# Mutating a minibinder against a bacterial RNA polymerase sigma factor

Target, a bacterial RNA polymerase sigma factor: MADASSEGTDKNDTKEALVTRQSQDAVSAVSSMMREHQKAVFSLAYARLRNAHDAEDVTQDVFVEAFRQIRKLKDARHVLPWLFRVTSCRCKDHVRKVIRREKREADFAWMRSLNPLDDPTLEEQRRDALVKAVDGLPEKFRVVVMLKHFARLSYDDISKMTGLSKTTIDGRLRTAKKRLRKTLSAIGEEAD

Starting binder: MDILDLAKYSPDELERVVKEAIKEQRREQGTSRGQMLYNALQAFFREFYKEMGGNDRDDRDDRD

Folding the sequences together gives this model.
């Protein structure tokens, strides 16, 4: 790699400046694609893992692996189902890793009890209730909720990504809405 | 550059590029991992409450 001090400098770096420009073009293209799809990948990872930290780590791993294998993508229209497959594989591997980590964390449960959380504000209680309600959904409902409402995908894109028919997607969203309404109403009554 | 044009780079080059892009995105956005999820679910909750039986109080449901 060329000396980093040369990136802001000039004439005698013409060949290295061209190579650096080509790398920056690739970084820009990758960044644009990640920005377009990162919420969908995160939504799938969260739906499986129910942990925002783990979902973010898996999301990064997914894009590293996906771009390492970009030659397998023959048609840009197939990006969503391809990312679905990569994400599913990474989540499966991560679930095995999380199981091992949970065994170790049980050894430190006493340490967390030494610093109890402050009383949460009303906004924090509502936030926790929303997350808890979504986490309590069966996975098949949580997937469509996350893709539709967190990732903001259309029914067409969810269908392309998951292989589900639009009728199935709509039915799962209706069932999820019914379950969430019940859960959130019960939580709201207890918070009174 | 088109996403399919990236196939001209080796896997190791693309891994390096992706890691650099991730660093740029972290620099641009906040670090709260739960905040993005909360914001999206709050919007979803607002839509859901609005539709949960034609309730006129969807705009104020956290107060009523």
């Amino acid at each position: 790699m060329a000396d980093a001090s040369s990136e802001g400098t000039d004439k005698n770096d013409t060949k290295e400046a061209l190579v650096t420009r080509q790398s920056q073009d690739a970084v820009s293209a990758v960044s644009s694609m990640m920005r377009e799809h990162q919420k969908a990948v995160f939504s799938l990872a969260y739906a499986r893992l129910r942990n925002a930290h783990d979902a973010e780590d898996v999301t990064q791993d997914v894009f590293v692996e996906a771009f390492r294998q970009i030659r397998k993508l023959k048609d840009a229209r197939h990006v969503l189902p391809w990312l679905f497959r990569v994400t599913s594989c990474r989540c499966k591997d991560h679930v095995r890793k999380v199981i091992r980590r949970e065994k170790r964390e049980a050894d430190f449960a006493w340490m967390r009890s030494l610093n109890p959380l402050d009383d949460p504000t009303l906004e924090e209680q509502r936030r926790d209730a929303l997350v808890k309600a979504v986490d309590g959904l069966p996975e098949k409902f949580r997937v469509v909720v996350m893709l539709k409402h967190f990732a903001r995908l259309s029914y067409d894109d969810i269908s392309k990504m998951t292989g589900l028919s639009k009728t199935t997607i709509d039915g799962r969203l209706r069932t999820a809405k019914k379950r969430l309404r019940k859960t959130l109403s019960a939580i709201g009554e207890e918070a009174d | 550059m088109d996403i399919l044009d990236l196939a001209k780079y080796s896997p190791d080059e693309l891994e390096r590029v992706v890691k650099e892009a991730i660093k740029e995105q972290r620099r641009e956005q906040g670090t709260s991992r739960g905040q993005m999820l909360y914001n999206a679910l709050q919007a979803f909750f607002r839509e859901f409450y609005k539709e949960m039986g034609g309730n006129d109080r969807d705009d104020r449901d956290d107060r009523d």

All structures and binding effects here are computed rather than measured, and may be mistaken.

## I3R/R33E

The binder's I3, in helix 1, rests against target M33 and I70; R33, in helix 3, has no steady partner. With I3R/R33E, predicted binding is diminished, so the parent sequence stays. R3 reaches the same residues, but neighboring L4 loses target L73 and K74, and E33 meets target E56. Either a charge on a nonpolar patch or two adjacent acids could be responsible.

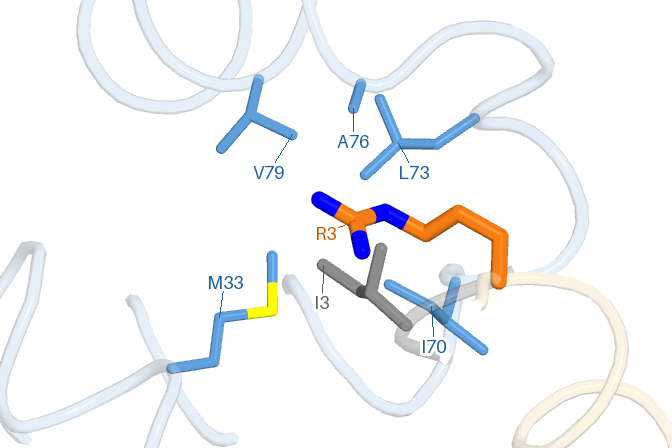
I3R near target M33, I70 and L73, with the old side chain gray, the new one orange and target residues blue. Only one of the repeated predictions is pictured each time, with dashes for its possible hydrogen bonds; a bond that most other predictions lack is treated as absent in the text.

## A21G/L37I

A21, in helix 2, touches target S31, and L37, in helix 3, lies against target Y46 and F150. With A21G/L37I built in, the target is expected to find the binder a looser partner, and both are dropped. G21 only grazes the surface, while I37 moves to target F42, A52, E56 and W110. Glycine may cost both packing and helix stability.

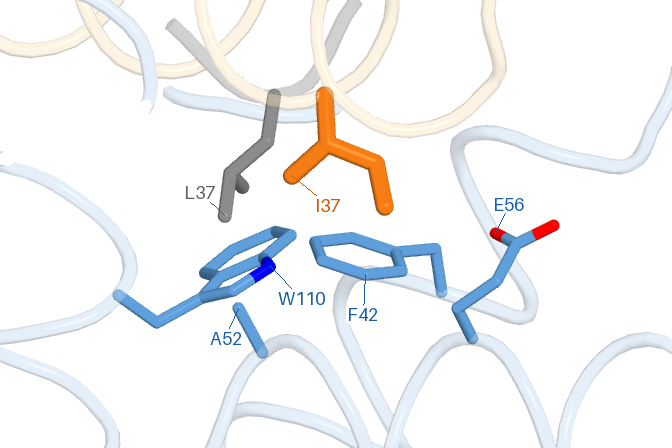
L37I with target F42, A52, E56 and W110, the old binder overlaid on the new pose.

## Y9V

Loop residue Y9 covers target A26 and hydrogen bonds to the target's Q22 backbone and, through its own backbone, to R71. If Y9V is introduced, binding is predicted to weaken, so tyrosine stays. Valine merely brushes R71, the pose shifts, and binder D12 loses its salt bridge to target R68. Valine is probably too short to anchor this loop.

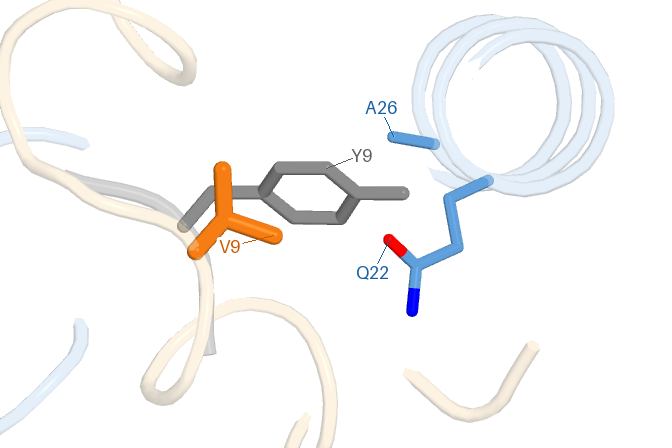
Y9V beside target Q22 and A26.

## E15D/F44R

E15, in helix 2, contacts target V64 and pairs with R68; F44, in helix 3, sits among target V145, H149 and L180. For E15D/F44R, the computed result is a loss of binding relative to the parent sequence, which stands. D15 keeps the salt bridge but not the packing. R44 lands near target K39 and R152, where like charges probably repel it.

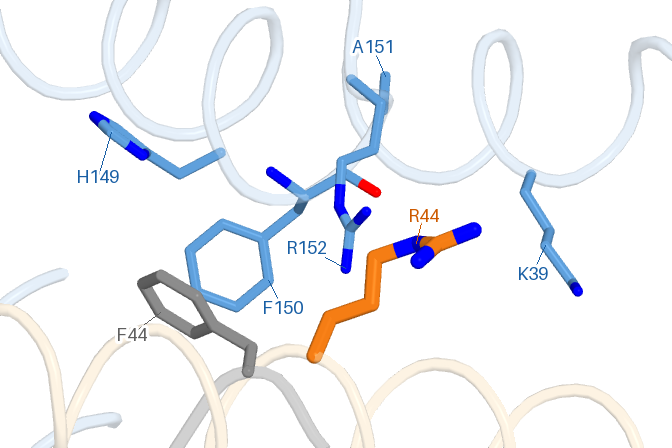
F44R with target K39, F150 and R152, the old binder overlaid on the new pose.

## K8I/R33T

K8, in helix 1, only skims target R71, and binder R33 has no lasting contact. Predicted binding after K8I/R33T is about the same, and neither is adopted. I8 still skims R71 and T33 just reaches target Q38, so both seem peripheral in this pose.

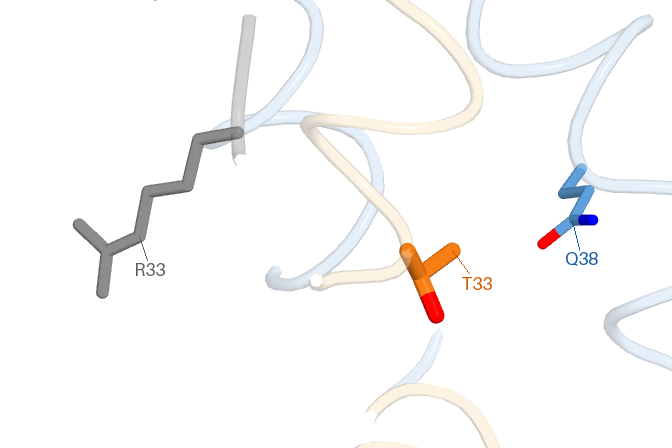
R33T near target Q38, the old binder overlaid on the new pose.

## L14F/G53A

L14, in helix 2, nestles against target F67 and I70, while G53, in helix 3, grazes target R181. Assuming the binder acquires L14F/G53A, the modelled complex is less stable, and the pair is discarded. F14 keeps both partners and A53 has none, but the pose shifts and binder P11 and D12 lose target R68. The larger ring may displace the helix.

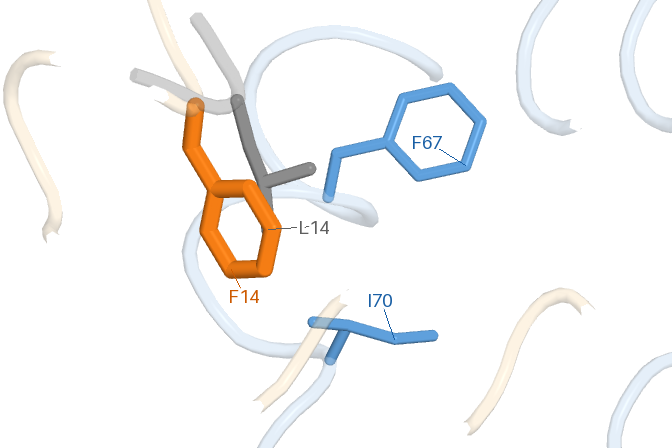
L14F against target F67 and I70.

## Y9L/R26A

Y9 ties the loop to target Q22, A26 and R71; R26, in helix 2, hardly reaches target Q60. In the Y9L/R26A mutant, predicted binding is diminished, so neither is kept. L9 loses both hydrogen bonds and only brushes A26, and the binder's new alanine has no steady contact. The resemblance to Y9V suggests the missing tyrosine is to blame.

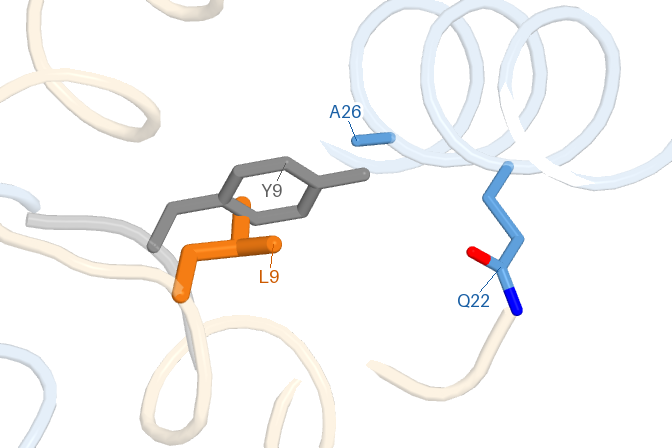
Y9L beside target Q22 and A26.

## D62E

D62, in the binder's tail, has no steady target contact. With D62E engineered in, the target is predicted to find an essentially unchanged partner, and the parent sequence stays. E62 is equally unengaged, which probably explains why swapping acids matters so little.

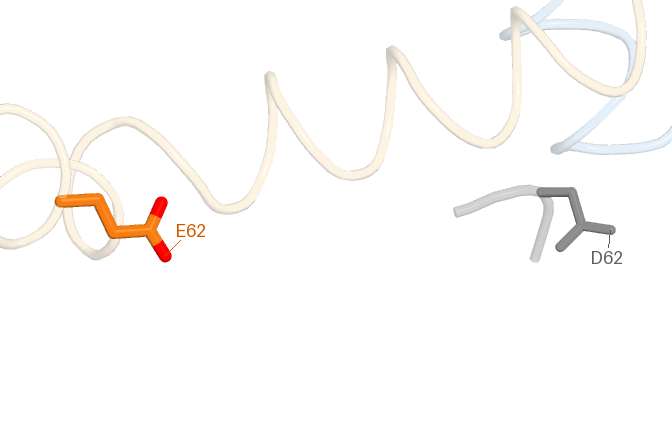
D62E, the old binder overlaid on the new pose, with no target residue near enough to draw.

## L37A/Y38R

In helix 3, L37 leans on target Y46 and F150, and Y38 on target R127. If L37A/Y38R is introduced, binding is predicted to improve, and this design becomes the parent sequence. The pose shifts: A37 meets target F42 and E56, R38 has no steady partner, and binder L41 gains target F42, Y46 and A52. Binder F44 gives up target V145 and L180. The small alanine may let the helix reseat, though neither mutation is tested alone.

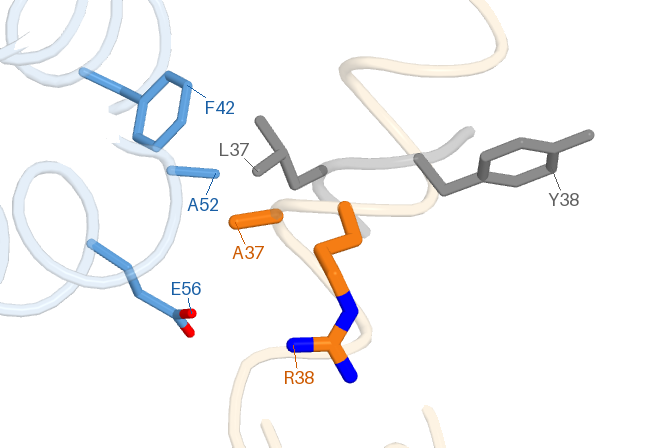
L37A/Y38R with target F42, A52 and E56, the old binder overlaid on the new pose.

## L4Q/R26S

L4, in helix 1, touches target L73, and R26 skims target Q60. For L4Q/R26S, the computed result is a gain in binding over the parent sequence, and both carry forward. Neither new side chain holds the target, but binder M1 gains target D25 and A26, and I3 gains target A76. The N-terminus may settle better, although the contacts cannot say which mutation helps.

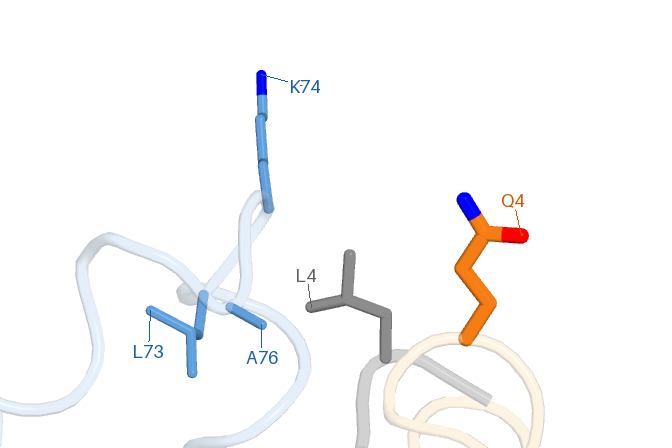
L4Q near target L73, K74 and A76.

## F44Y/D62Y

F44 now lies against target M146, H149 and F150, while D62 remains free in the tail. Predicted binding after F44Y/D62Y is much weaker, and both are rejected. Y44 keeps the same neighbors and Y62 finds none, while binder L41 loses target F42 and Y49 loses target L184. The added hydroxyl may be costly in this largely nonpolar site, though the tail mutation could contribute.

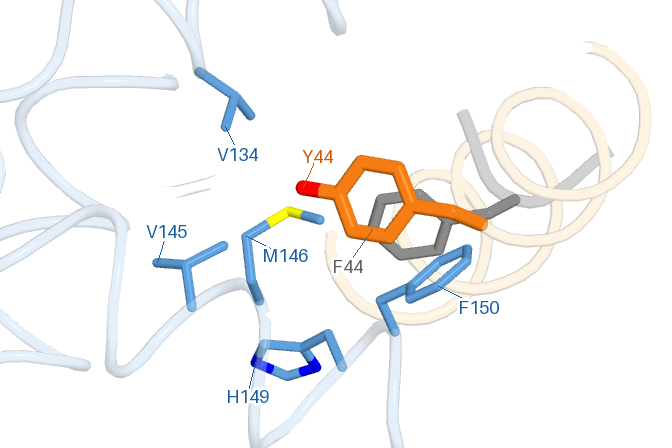
F44Y among target M146, H149 and F150.

## V17L/R33L

V17, in helix 2, fits against target A26, V27 and V30. R33 now hydrogen bonds to target Q38 and forms a salt bridge with E56. Should the binder acquire V17L/R33L, the complex is expected to be less stable, so the parent sequence stands. L17 loses V30, and L33 only grazes target E56 and Q60. Leucine cannot replace arginine's polar bonds, which probably matter in the reseated pose.

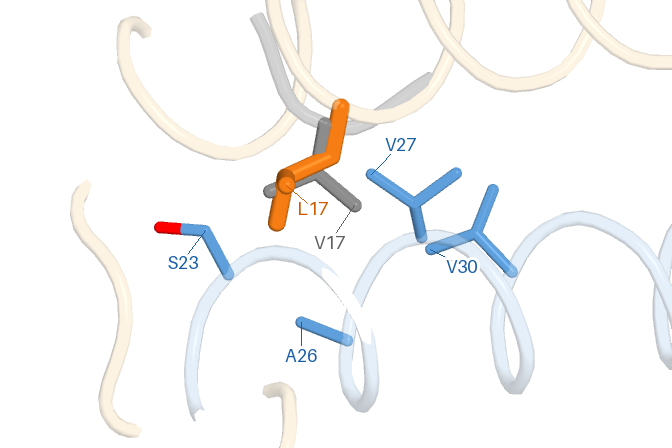
V17L near target A26, V27 and V30.

## L14R/F44W

L14 rests on target F67, and F44 on target M146, H149 and F150. With L14R/F44W, predicted binding is sharply diminished, and neither is retained. R14 hydrogen bonds to the target backbone at F67 and R68; W44 does so at H149 and trades M146 for V145. These bonds apparently fail to repay placing a charge in one hydrophobic site and extra bulk in another.

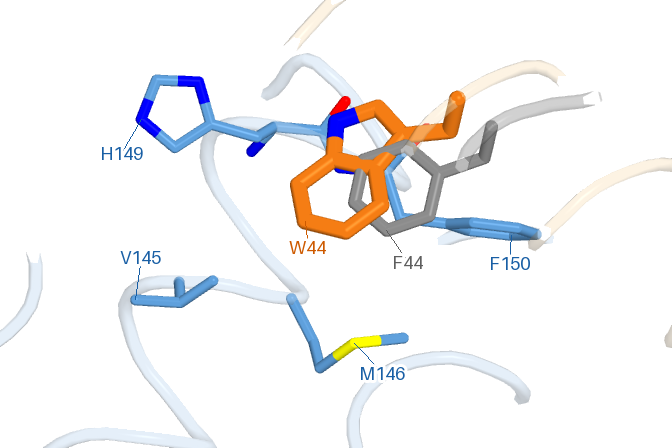
F44W among target V145, M146, H149 and F150.

## L14R/F45L

L14 contacts target F67, while F45, in helix 3, sits among target Y46, L130, V131 and V134. With L14R/F45L built in, the target is predicted to find a far looser partner, and the design is dropped. No reliable pose emerges, so new contacts cannot be read. Weakening two hydrophobic anchors at once is a plausible cause.

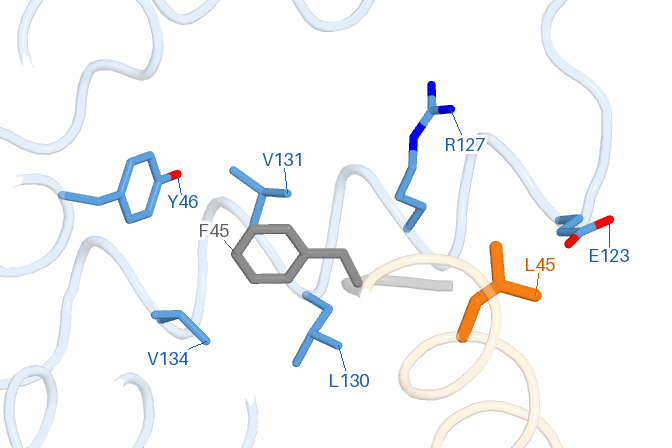
F45L with target Y46, L130, V131 and V134, the variant overlaid on the earlier design's pose.

## A21M/E51L

A21 touches target S31; E51, in helix 3, hydrogen bonds to target H149 and pairs with R152. If A21M/E51L is introduced, binding is predicted to weaken greatly, leaving the parent sequence in place. M21 adds target V30, but L51 loses both polar interactions, and binder M1 and L6 slip off target A26. Crowding at position 21 or the lost salt bridge could be responsible.

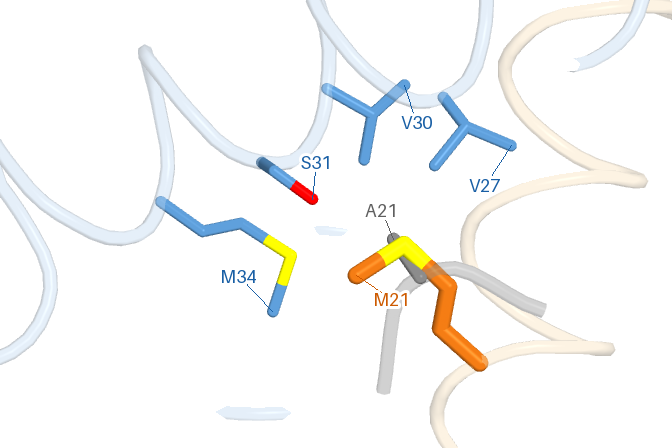
A21M near target V27, V30, S31 and M34.

## I22M

I22, in helix 2, lies against target M34 and Q60. For I22M, the computed result is a gain in binding over the parent sequence, and the mutation is kept. M22 has the same partners, so the contacts do not explain the gain. An unbranched, flexible side chain may simply fit better or favor the helix.

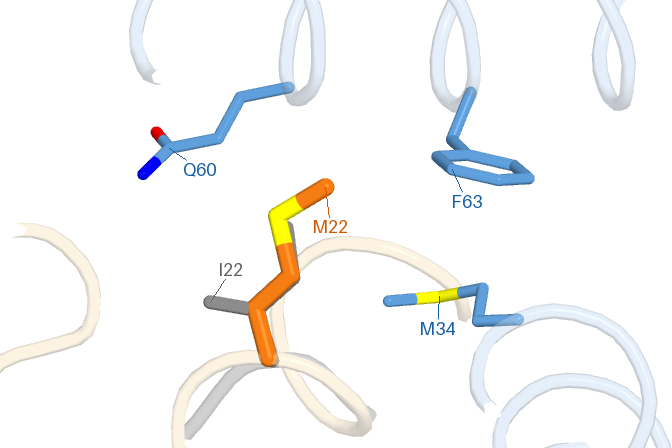
I22M beside target M34, Q60 and F63.

## Q25N/F44W

Q25, in helix 2, hydrogen bonds to target S31 and leans on R35; F44 contacts target M146, H149 and F150. Predicted binding after Q25N/F44W is much weaker, and both are discarded. The shorter N25 loses the hydrogen bond, and binder R33 loses its bonds to target Q38 and E56. W44 again bonds to the H149 backbone, but a second large loss suggests tryptophan fits poorly, though it is never tested alone.

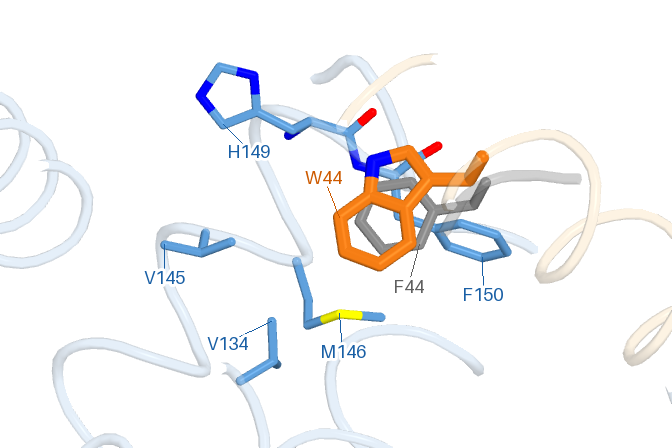
F44W among target V134, V145, M146, H149 and F150.

## L4Q/I22M/R26S/L37A/Y38R

The best design carries these five mutations and is predicted to bind far better than the starting binder, with a confidently modelled interface.

Final binder: MDIQDLAKYSPDELERVVKEAMKEQSREQGTSRGQMARNALQAFFREFYKEMGGNDRDDRDDRD

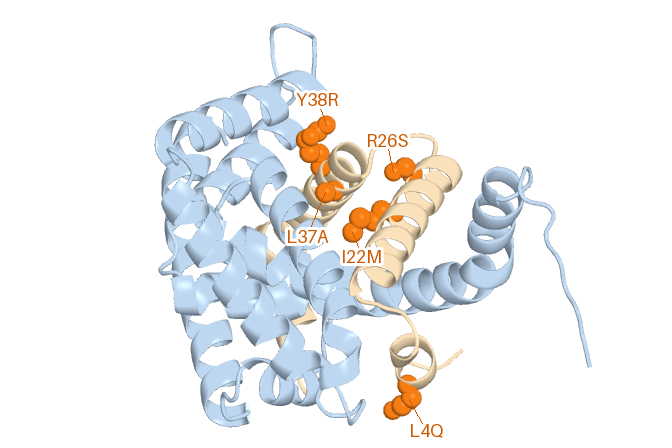
The final complex, target pale blue and binder pale orange, with side chains that differ from the start as orange spheres.

The predictions favor two hydrophobic faces on the binder. In the first, I3, L6, L14, V17 and V18 cover the target around V30, M33 and F67, supported by tyrosine at binder position 9, alanine at 21 and methionine at 22. In the second, a small A37 accompanies L41 against target F42, while F44, F45 and F48 supply aromatic rings to the surface around target L130, H149 and F150.

Polar side chains secure the edges: binder D12 and E15 pair with target R68, Q25 bonds to target S31, and R33 engages target Q38 and E56. Binder positions 4 and 26 accept neutral polar residues and 38 accepts arginine, while 8 appears peripheral.

The predictions disfavor charge at binder positions 3 and 14, a larger ring at 14, aliphatic replacements for Y9, glycine or methionine at 21, and arginine, tyrosine or tryptophan at 44. They also disfavor shortening or removing engaged polar side chains. Most of these lessons come from paired mutations; only the preferences for tyrosine over valine at 9 and methionine over isoleucine at 22 rest on single changes.